# Designing a minibinder for a bacterial nucleotidyl transferase domain

A phenylalanine stands on a helix of the target, among proline, leucine and isoleucine side chains that form a nonpolar patch bordered by charged residues. The target is a bacterial polymerase nucleotidyl transferase domain-containing protein, possibly just one domain of it, and the binder is a helical protein of 84 residues. Nothing here was tested in an assay: all structures and effects on binding are a model's predictions.

Target sequence: MSSVLQRRKAQQAELIALGRQFAERAKAALGAVTVWVYGSVARGDFNVWSDVDVLLVAARLPEDPLERFRLLIHLAPPGVEPKGYTEAEFRRFLQQRKAQVLAMLRPRILLVDDLHLEAQLSKAMDARP

Starting binder: MLRVLKYVADDEEYERVFRSVAKEMRGEPGEPFPEEVLREAFGRFEKYLKRILEIIEGDPKLKEKYKEEKREARELLEFIKRKR

Predicted starting complex, target first:
Amino acid sequence: MSSVLQRRKAQQAELIALGRQFAERAKAALGAVTVWVYGSVARGDFNVWSDVDVLLVAARLPEDPLERFRLLIHLAPPGVEPKGYTEAEFRRFLQQRKAQVLAMLRPRILLVDDLHLEAQLSKAMDARP
Amino acid sequence: MLRVLKYVADDEEYERVFRSVAKEMRGEPGEPFPEEVLREAFGRFEKYLKRILEIIEGDPKLKEKYKEEKREARELLEFIKRKR
């Protein structure tokens, strides 16, 4: 029982490390960023074949959704599935309390927070029902 | 077929597999690859082609702007399914 839990924690740490690799590449390419892991890895219900879902926020990203996708997958190591918003888009989603965004990031694992968005997100999560 | 290449292949090996598939789709013989290389590449192509289609179909403006990419993505997905 204890060895099974240790293997699960080690596997999760390996998956989180892939997310950190993406965050490092994103910071090098885009400057200041905030990056979270979400999805099954954040929830802990991943399997050995699970992608690591990462959410990137940066000051500037292509407005065209396919060009944004292209940029993000170029930064992603194998096994990382990236999604990205600009800082302006993300702050608006928090102000509007967009349910899809809040649900996606519950739970979440913070990797880097150059844009200082974690506190604002946490307030949006806690301010209700 | 080459329009969607940049969205699904980010290294030399995936690009070679993609181009081999494109040849087969034209009725030409493809290049041989180890089974596990093909499995990994087809998994990646399928995943990203589906994401591309989701993005394009989510906005009427993108459907028109990217209609060739949409057609290519659908054709490639269908071909991959037939090979598997």
């Amino acid at each position: 029982m204890s060895s099974v839990l240790q293997r699960r924690k080690a596997q999760q740490a390996e998956l989180i490390a892939l997310g950190r690799q993406f965050a490092e590449r994103a910071k090098a390419a885009l400057g200041a960023v905030t990056v979270w892991v979400y999805g099954s890895v954040a929830r802990g219900d991943f399997n050995v074949w699970s992608d690591v879902d990462v959410l990137l926020v940066a000051a500037r990203l292509p407005e065209d959704p396919l060009e944004r996708f292209r940029l993000l997958i170029h930064l992603a190591p194998p096994g990382v599935e990236p999604k990205g918003y600009t800082e302006a888009e993300f702050r608006r989603f928090l102000q509007q309390r967009k349910a899809q965004v809040l649900a996606m990031l519950r739970p979440r694992i913070l990797l880097v927070d150059d844009l200082h968005l974690e506190a604002q997100l946490s307030k949006a999560m806690d301010a209700r029902p | 077929m080459l329009r969607v290449l940049k969205y699904v292949a980010d290294d030399e090996e995936y690009e070679r597999v993609f181009r081999s598939v494109a040849k087969e789709m034209r009725g030409e013989p493809g290049e041989p690859f180890p089974e596990e290389v093909l499995r990994e590449a087809f998994g990646r192509f399928e995943k990203y082609l589906k994401r591309i289609l989701e993005i394009i179909e989510g906005d009427p403006k993108l459907k028109e702007k990217y209609k060739e990419e949409k057609r290519e993505a659908r054709e490639l997905l269908e071909f991959i399914k037939r090979k598997r």

That phenylalanine is the target's F69, and its nonpolar companions are P65, L66 and I73. The binder covers them with Y48, I52, I55 and I56 from its third helix and L62 from its fourth. Its first helix brings K6 and Y7 up to the target's R70, while K47, R51 and K65 pair with the target's D51, E81 and D64, respectively. Every change below is made in the binder, on the best design so far.

## 1. K47→S

What happens when K47, in the third helix, becomes a serine?

Result: The mutant scores far below the starting design. K47 forms a salt bridge with D51 in a target loop, and serine has neither the charge nor the reach to replace it. The mutant cannot be placed reliably on the target, which suggests that this ion pair helps hold the binder in position. K47 stays.

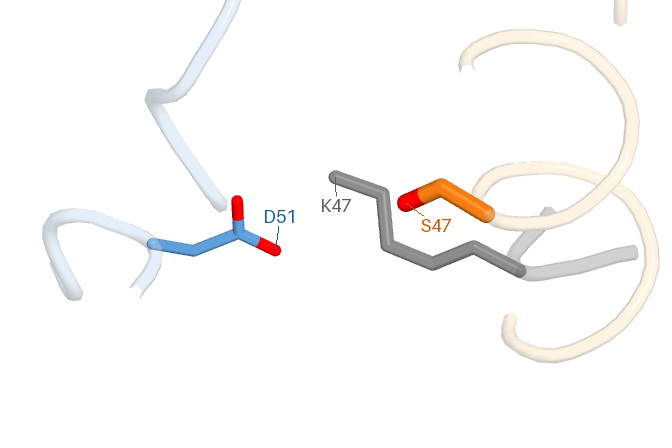
K47→S beside the target's D51, with the old side chain in gray, the new one in orange and target residues in blue. Here and below, any dashes link polar atoms that lie close in one sampled model; the text goes by what most predictions agree on, which may be fewer bonds.

## 2. Y7→W + L62→R

How does the binder fare with tryptophan in the first helix and arginine in the fourth?

Result: Predicted affinity falls, and both changes are dropped. W7 still lies against the target's L66 and R70 but lacks the tyrosine's hydrogen bond to E67. R62 touches the target's P65 as leucine did, and the binder's K47 gains a salt bridge to E81. The missing hydrogen bond or the charge beside a nonpolar proline could be responsible, but this mutant cannot separate them.

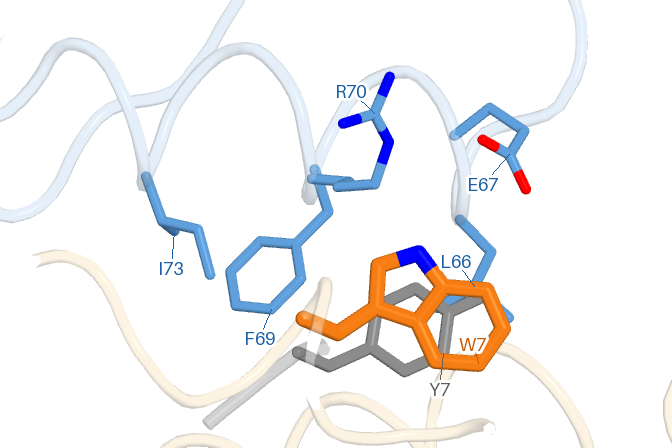
Y7→W with the target's L66, E67, F69, R70 and I73.

## 3. K6→F + R51→K

What follows from phenylalanine at position 6 together with lysine at position 51, in the third helix?

Result: The calculation strongly disfavors the pair and finds no dependable binding arrangement. K6 rests against the target's R70 despite their like charges, while the binder's R51 lies on F69 and pairs with E81. Lysine keeps the charge at 51 but lacks arginine's flat guanidinium group, and phenylalanine puts a rigid ring at 6. Either could upset the fit, and neither is kept.

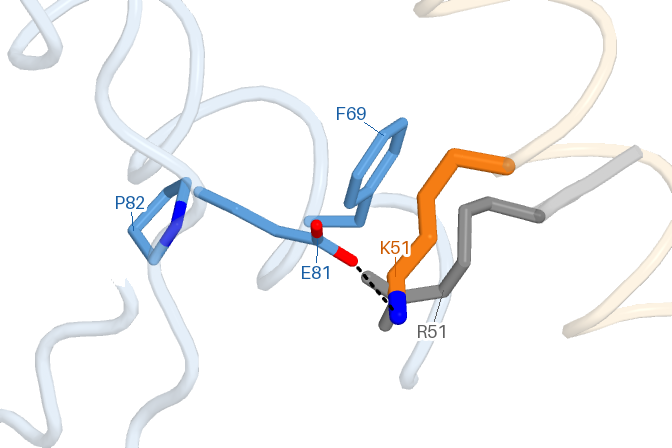
R51→K near the target's F69, E81 and P82.

## 4. K6→R + Y7→L

What is the effect of arginine and leucine at these neighboring positions in the first helix?

Result: The combination is predicted to be very harmful and is discarded. Arginine keeps a positive charge next to the target's R70, while leucine removes both the ring that meets L66 and R70 and the hydroxyl that bonds to E67. The modelled complex is too uncertain to show new contacts, and the loss cannot be assigned to one change.

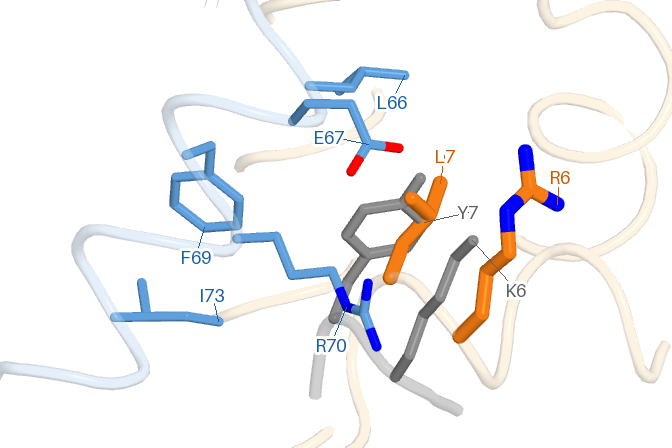
K6→R + Y7→L with the target's L66, E67, F69, R70 and I73.

## 5. Y7→F

What does removing just the hydroxyl group of Y7 do?

Result: This mutant scores below the starting design. Phenylalanine retains the ring but cannot donate a hydrogen bond to the target's E67, and the binder's placement becomes uncertain. Because the change stands alone, it points to a useful role for the hydroxyl, consistent with mutant 2. Y7 is retained.

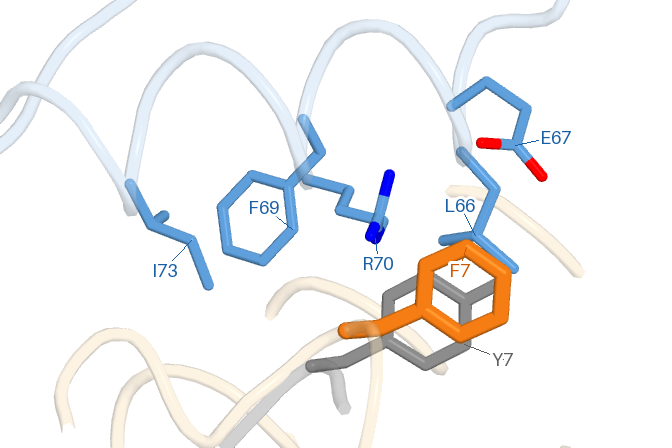
Y7→F near the target's L66, E67, F69, R70 and I73.

## 6. K6→E

How does reversing the charge at position 6 affect the design?

Result: The calculation disfavors it, so K6 remains. Glutamate might be expected to attract the target's R70, yet E6 only grazes that residue, whereas lysine lies against it. The lysine's long hydrocarbon stem may be worth more than the repulsion costs, and a glutamate could also be repelled by the target's nearby E67.

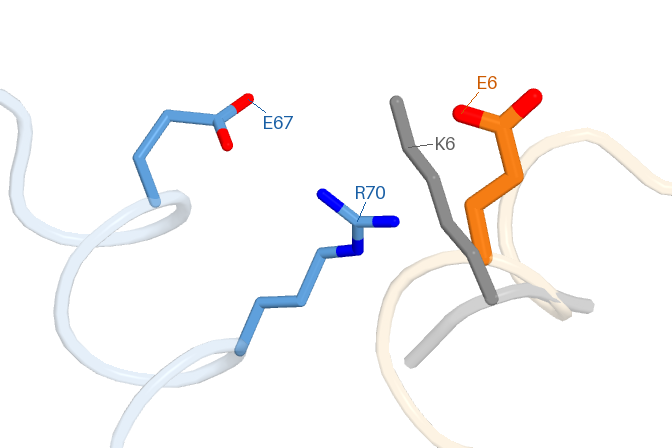
K6→E beside the target's E67 and R70.

## 7. K65→Y

What happens with a tyrosine in place of K65, in the fourth helix?

Result: Predicted affinity falls sharply. K65 makes a salt bridge with the target's D64, in the loop just before the nonpolar patch. A neutral, bulky tyrosine cannot supply that pairing, and no trustworthy complex emerges. As at position 47, a lysine facing an aspartate appears important, and it stays.

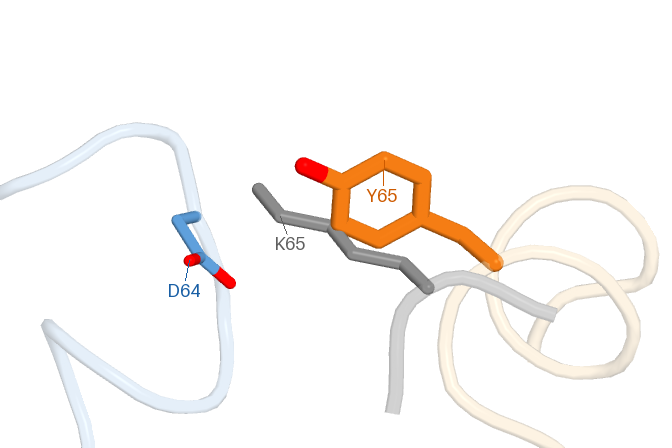
K65→Y next to the target's D64.

## 8. A9→P

What does proline do at position 9, in the loop after the first helix?

Result: The mutant scores above the starting design and becomes the best design so far. Alanine has no lasting contact with the target, but P9 settles against I73. The binder's K6 also gains a backbone hydrogen bond to R70, although its Y48 loses contact with F69. The added nonpolar contact may explain the gain, perhaps helped by proline stiffening the loop.

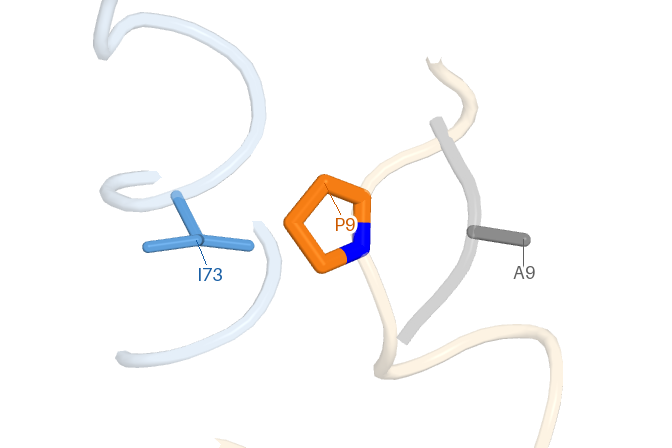
A9→P beside the target's I73.

## 9. Y66→L

How does leucine compare with tyrosine at position 66, in the fourth helix?

Result: The change is predicted to be severely harmful. The binder's Y66 hydrogen-bonds to the target's D64 and lies against both D64 and L66. Leucine is still nonpolar, but it is shorter and has no hydroxyl, and the model cannot settle on a placement. Tyrosine, which is kept, probably suits this spot because it serves an acidic and a nonpolar neighbor at once.

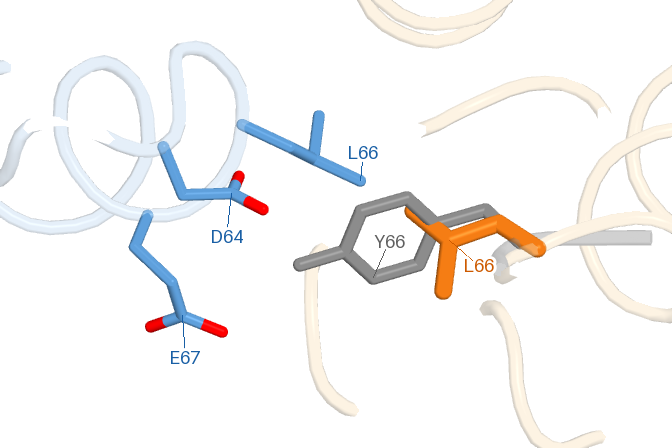
Y66→L, laid onto the earlier design's pose, with the target's D64, L66 and E67.

## 10. L2→F

What is the effect of phenylalanine near the binder's N terminus?

Result: It is predicted to be harmless, scoring about level with the best design so far. Neither leucine nor phenylalanine engages the target consistently from this loop position, so the larger side chain seems to have nothing to work on. The change is not carried forward.

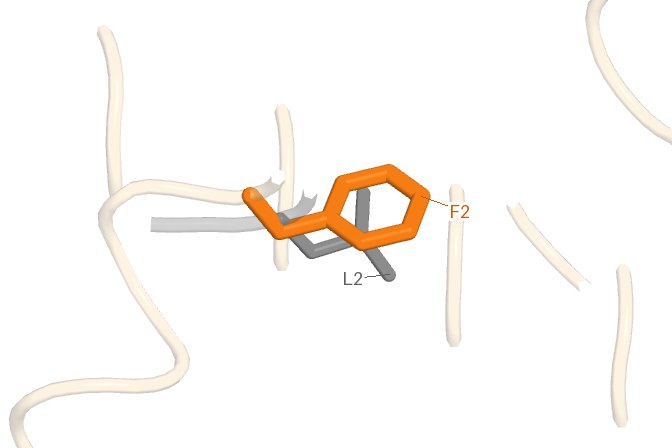
L2→F, with no target residue near enough to be drawn.

## 11. K6→L + Y7→L

How does the design respond to leucines at both 6 and 7?

Result: The mutant scores far below the best design so far and has no reliable position on the target. At stake are K6's contact and backbone hydrogen bond with R70, and Y7's contacts with L66, E67 and R70. Leucine cannot reproduce the tyrosine's hydrogen bond to E67. The outcome echoes mutant 4, though position 6 again changes too, and both leucines are set aside.

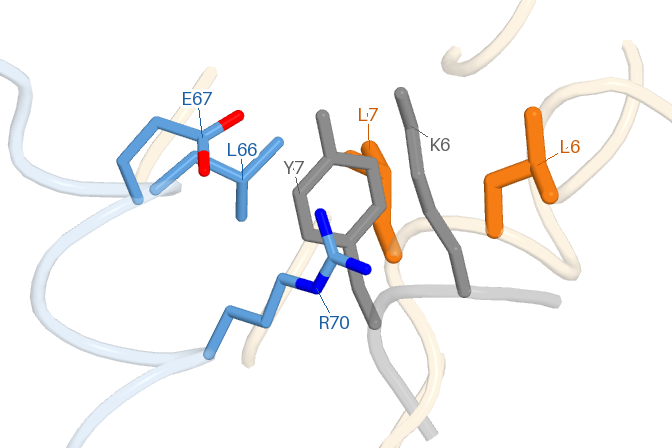
K6→L + Y7→L, overlaid on the earlier design's pose, with the target's L66, E67 and R70.

## 12. E78→R

What follows from reversing the charge at position 78, late in the fourth helix?

Result: Predicted affinity is essentially unchanged. Neither the glutamate nor the arginine keeps in touch with the target, so the charge here appears to matter little. E78 stays.

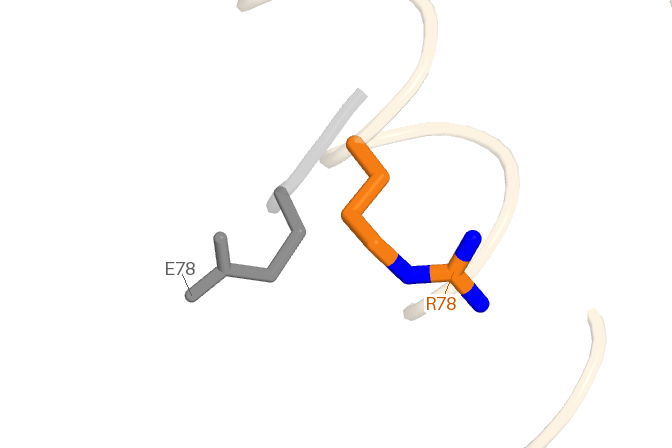
E78→R, with no target residue within drawing range.

## 13. K6→Y + K65→H

What happens when these lysines become tyrosine and histidine?

Result: The pair is heavily disfavored by the calculation and is not adopted. Tyrosine replaces the flexible chain that lies along the target's R70, and histidine, short and mostly neutral, is a poor substitute in the salt bridge to D64. The complex is too uncertain to inspect. Mutant 7 suggests that losing K65 could suffice, but the tyrosine's share is unknown.

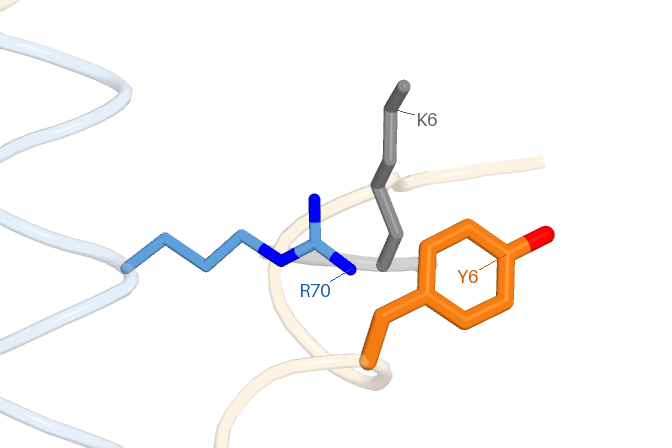
K6→Y, placed on the earlier design's pose, beside the target's R70.

## 14. Y7→I

How does isoleucine alone fare at position 7?

Result: Predicted affinity drops steeply, and Y7 stays. Isoleucine offers neither a flat ring for the target's L66 and R70 nor a hydrogen bond for E67, and the binder's placement is doubtful. Phenylalanine carried a smaller penalty, albeit on the starting design, which suggests that ring and hydroxyl each contribute.

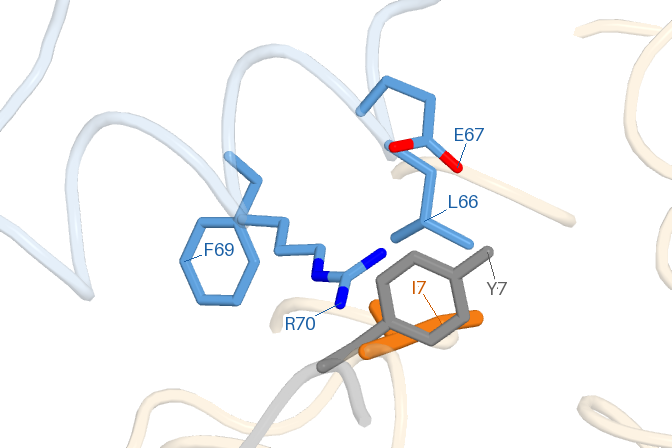
Y7→I, superimposed on the earlier design's pose, with the target's L66, E67, F69 and R70.

## 15. P9→K + D59→S

What do lysine at 9 and serine at 59, both in loops, do together?

Result: The calculation favors this mutant, which becomes the best design so far with both changes. The proline's contact with the target's I73 disappears, and neither K9 nor S59 makes a persistent contact. Elsewhere, the binder's K6 gains a salt bridge to E67. That pairing, or a more positive binder facing the site's acidic residues, might help, but the contacts do not single out either change. Proline at 9 is evidently replaceable.

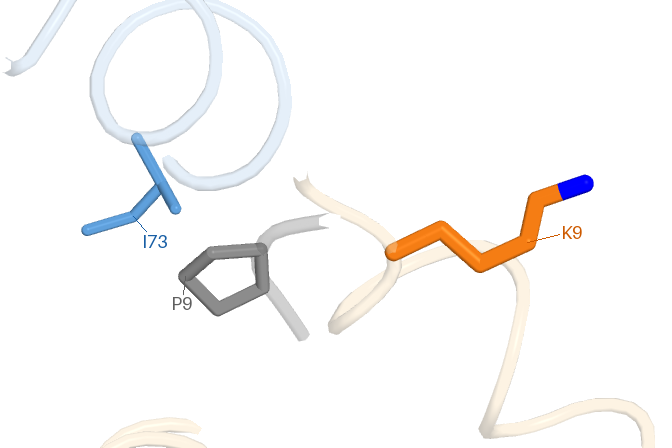
P9→K near the target's I73.

## 16. K6→E

How does glutamate at position 6 fare now that the binder carries K9 and S59?

Result: The mutant scores below the best design so far. This time E6 forms a salt bridge with the target's R70 and keeps the backbone hydrogen bond, and the binder's R51 regains a pairing with E81 that had lapsed. However, lysine's salt bridge to E67 and its close fit along R70 are gone. Both glutamate mutants suggest that lysine, which is retained, suits the whole neighborhood better despite the charge on R70.

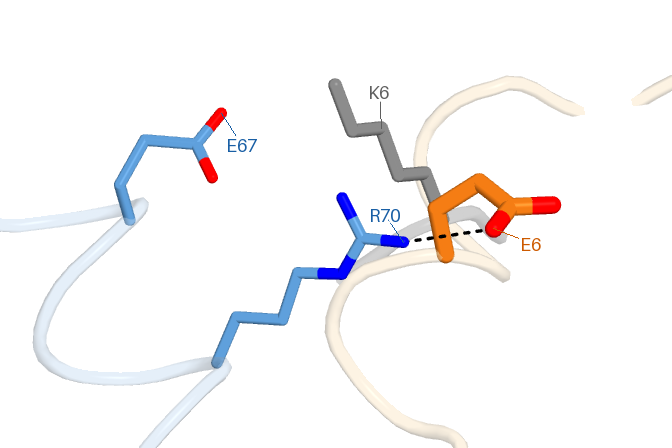
K6→E with the target's E67 and R70.

## 17. Y48→F

What does removing the hydroxyl of Y48, in the third helix, do?

Result: Predicted affinity rises, and the change is kept. Y48 by now only brushes the target's F69 and I73, whereas F48 sits firmly against both. A plain ring probably fits this nonpolar surface better without a polar tip to accommodate. The binder's K9 also reaches H74 and its R51 pairs with E81, while the K6 salt bridge to E67 and a contact between the binder's R44 and the target's P78 are lost.

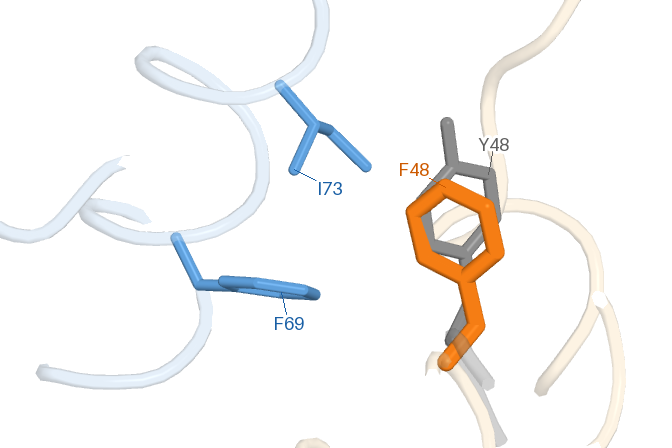
Y48→F beside the target's F69 and I73.

## What this target wants from a binder

The best design overall is mutant 17, which scores far above the start and has a confidently predicted interface. Its net changes are A9→K + Y48→F + D59→S.

Final binder: MLRVLKYVKDDEEYERVFRSVAKEMRGEPGEPFPEEVLREAFGRFEKFLKRILEIIEGSPKLKEKYKEEKREARELLEFIKRKR

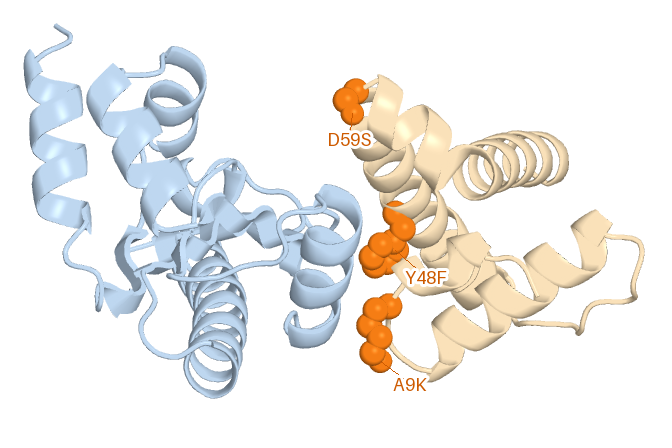
The final complex, with the target in pale blue, the binder in pale orange and the side chains that differ from the start as orange spheres.

The predictions favor a nonpolar center over the target's P65, L66, F69 and I73, supplied by the binder's F48, I52, I55, I56 and L62. Phenylalanine is preferred to tyrosine at 48. The isoleucines were never varied and L62 changed only in a pair, so their case rests mainly on modelled contacts.

At the rim, the predictions favor long, positive side chains facing the target's acids: K47 for D51, K65 for D64 and, on less direct evidence, R51 for E81. They favor tyrosine at binder positions 7 and 66, where the ring meets the target's L66 and the hydroxyl reaches E67 or D64. Lysine is preferred at 6, along R70. Position 9 has more latitude, with lysine touching I73 and H74 in the final model, and the changes tried at 2 and 78 make little difference.

The calculations argue against neutralizing K47 or K65, replacing Y7 or Y66 with aliphatic residues, removing Y7's hydroxyl, or placing glutamate at 6 simply because an arginine lies opposite.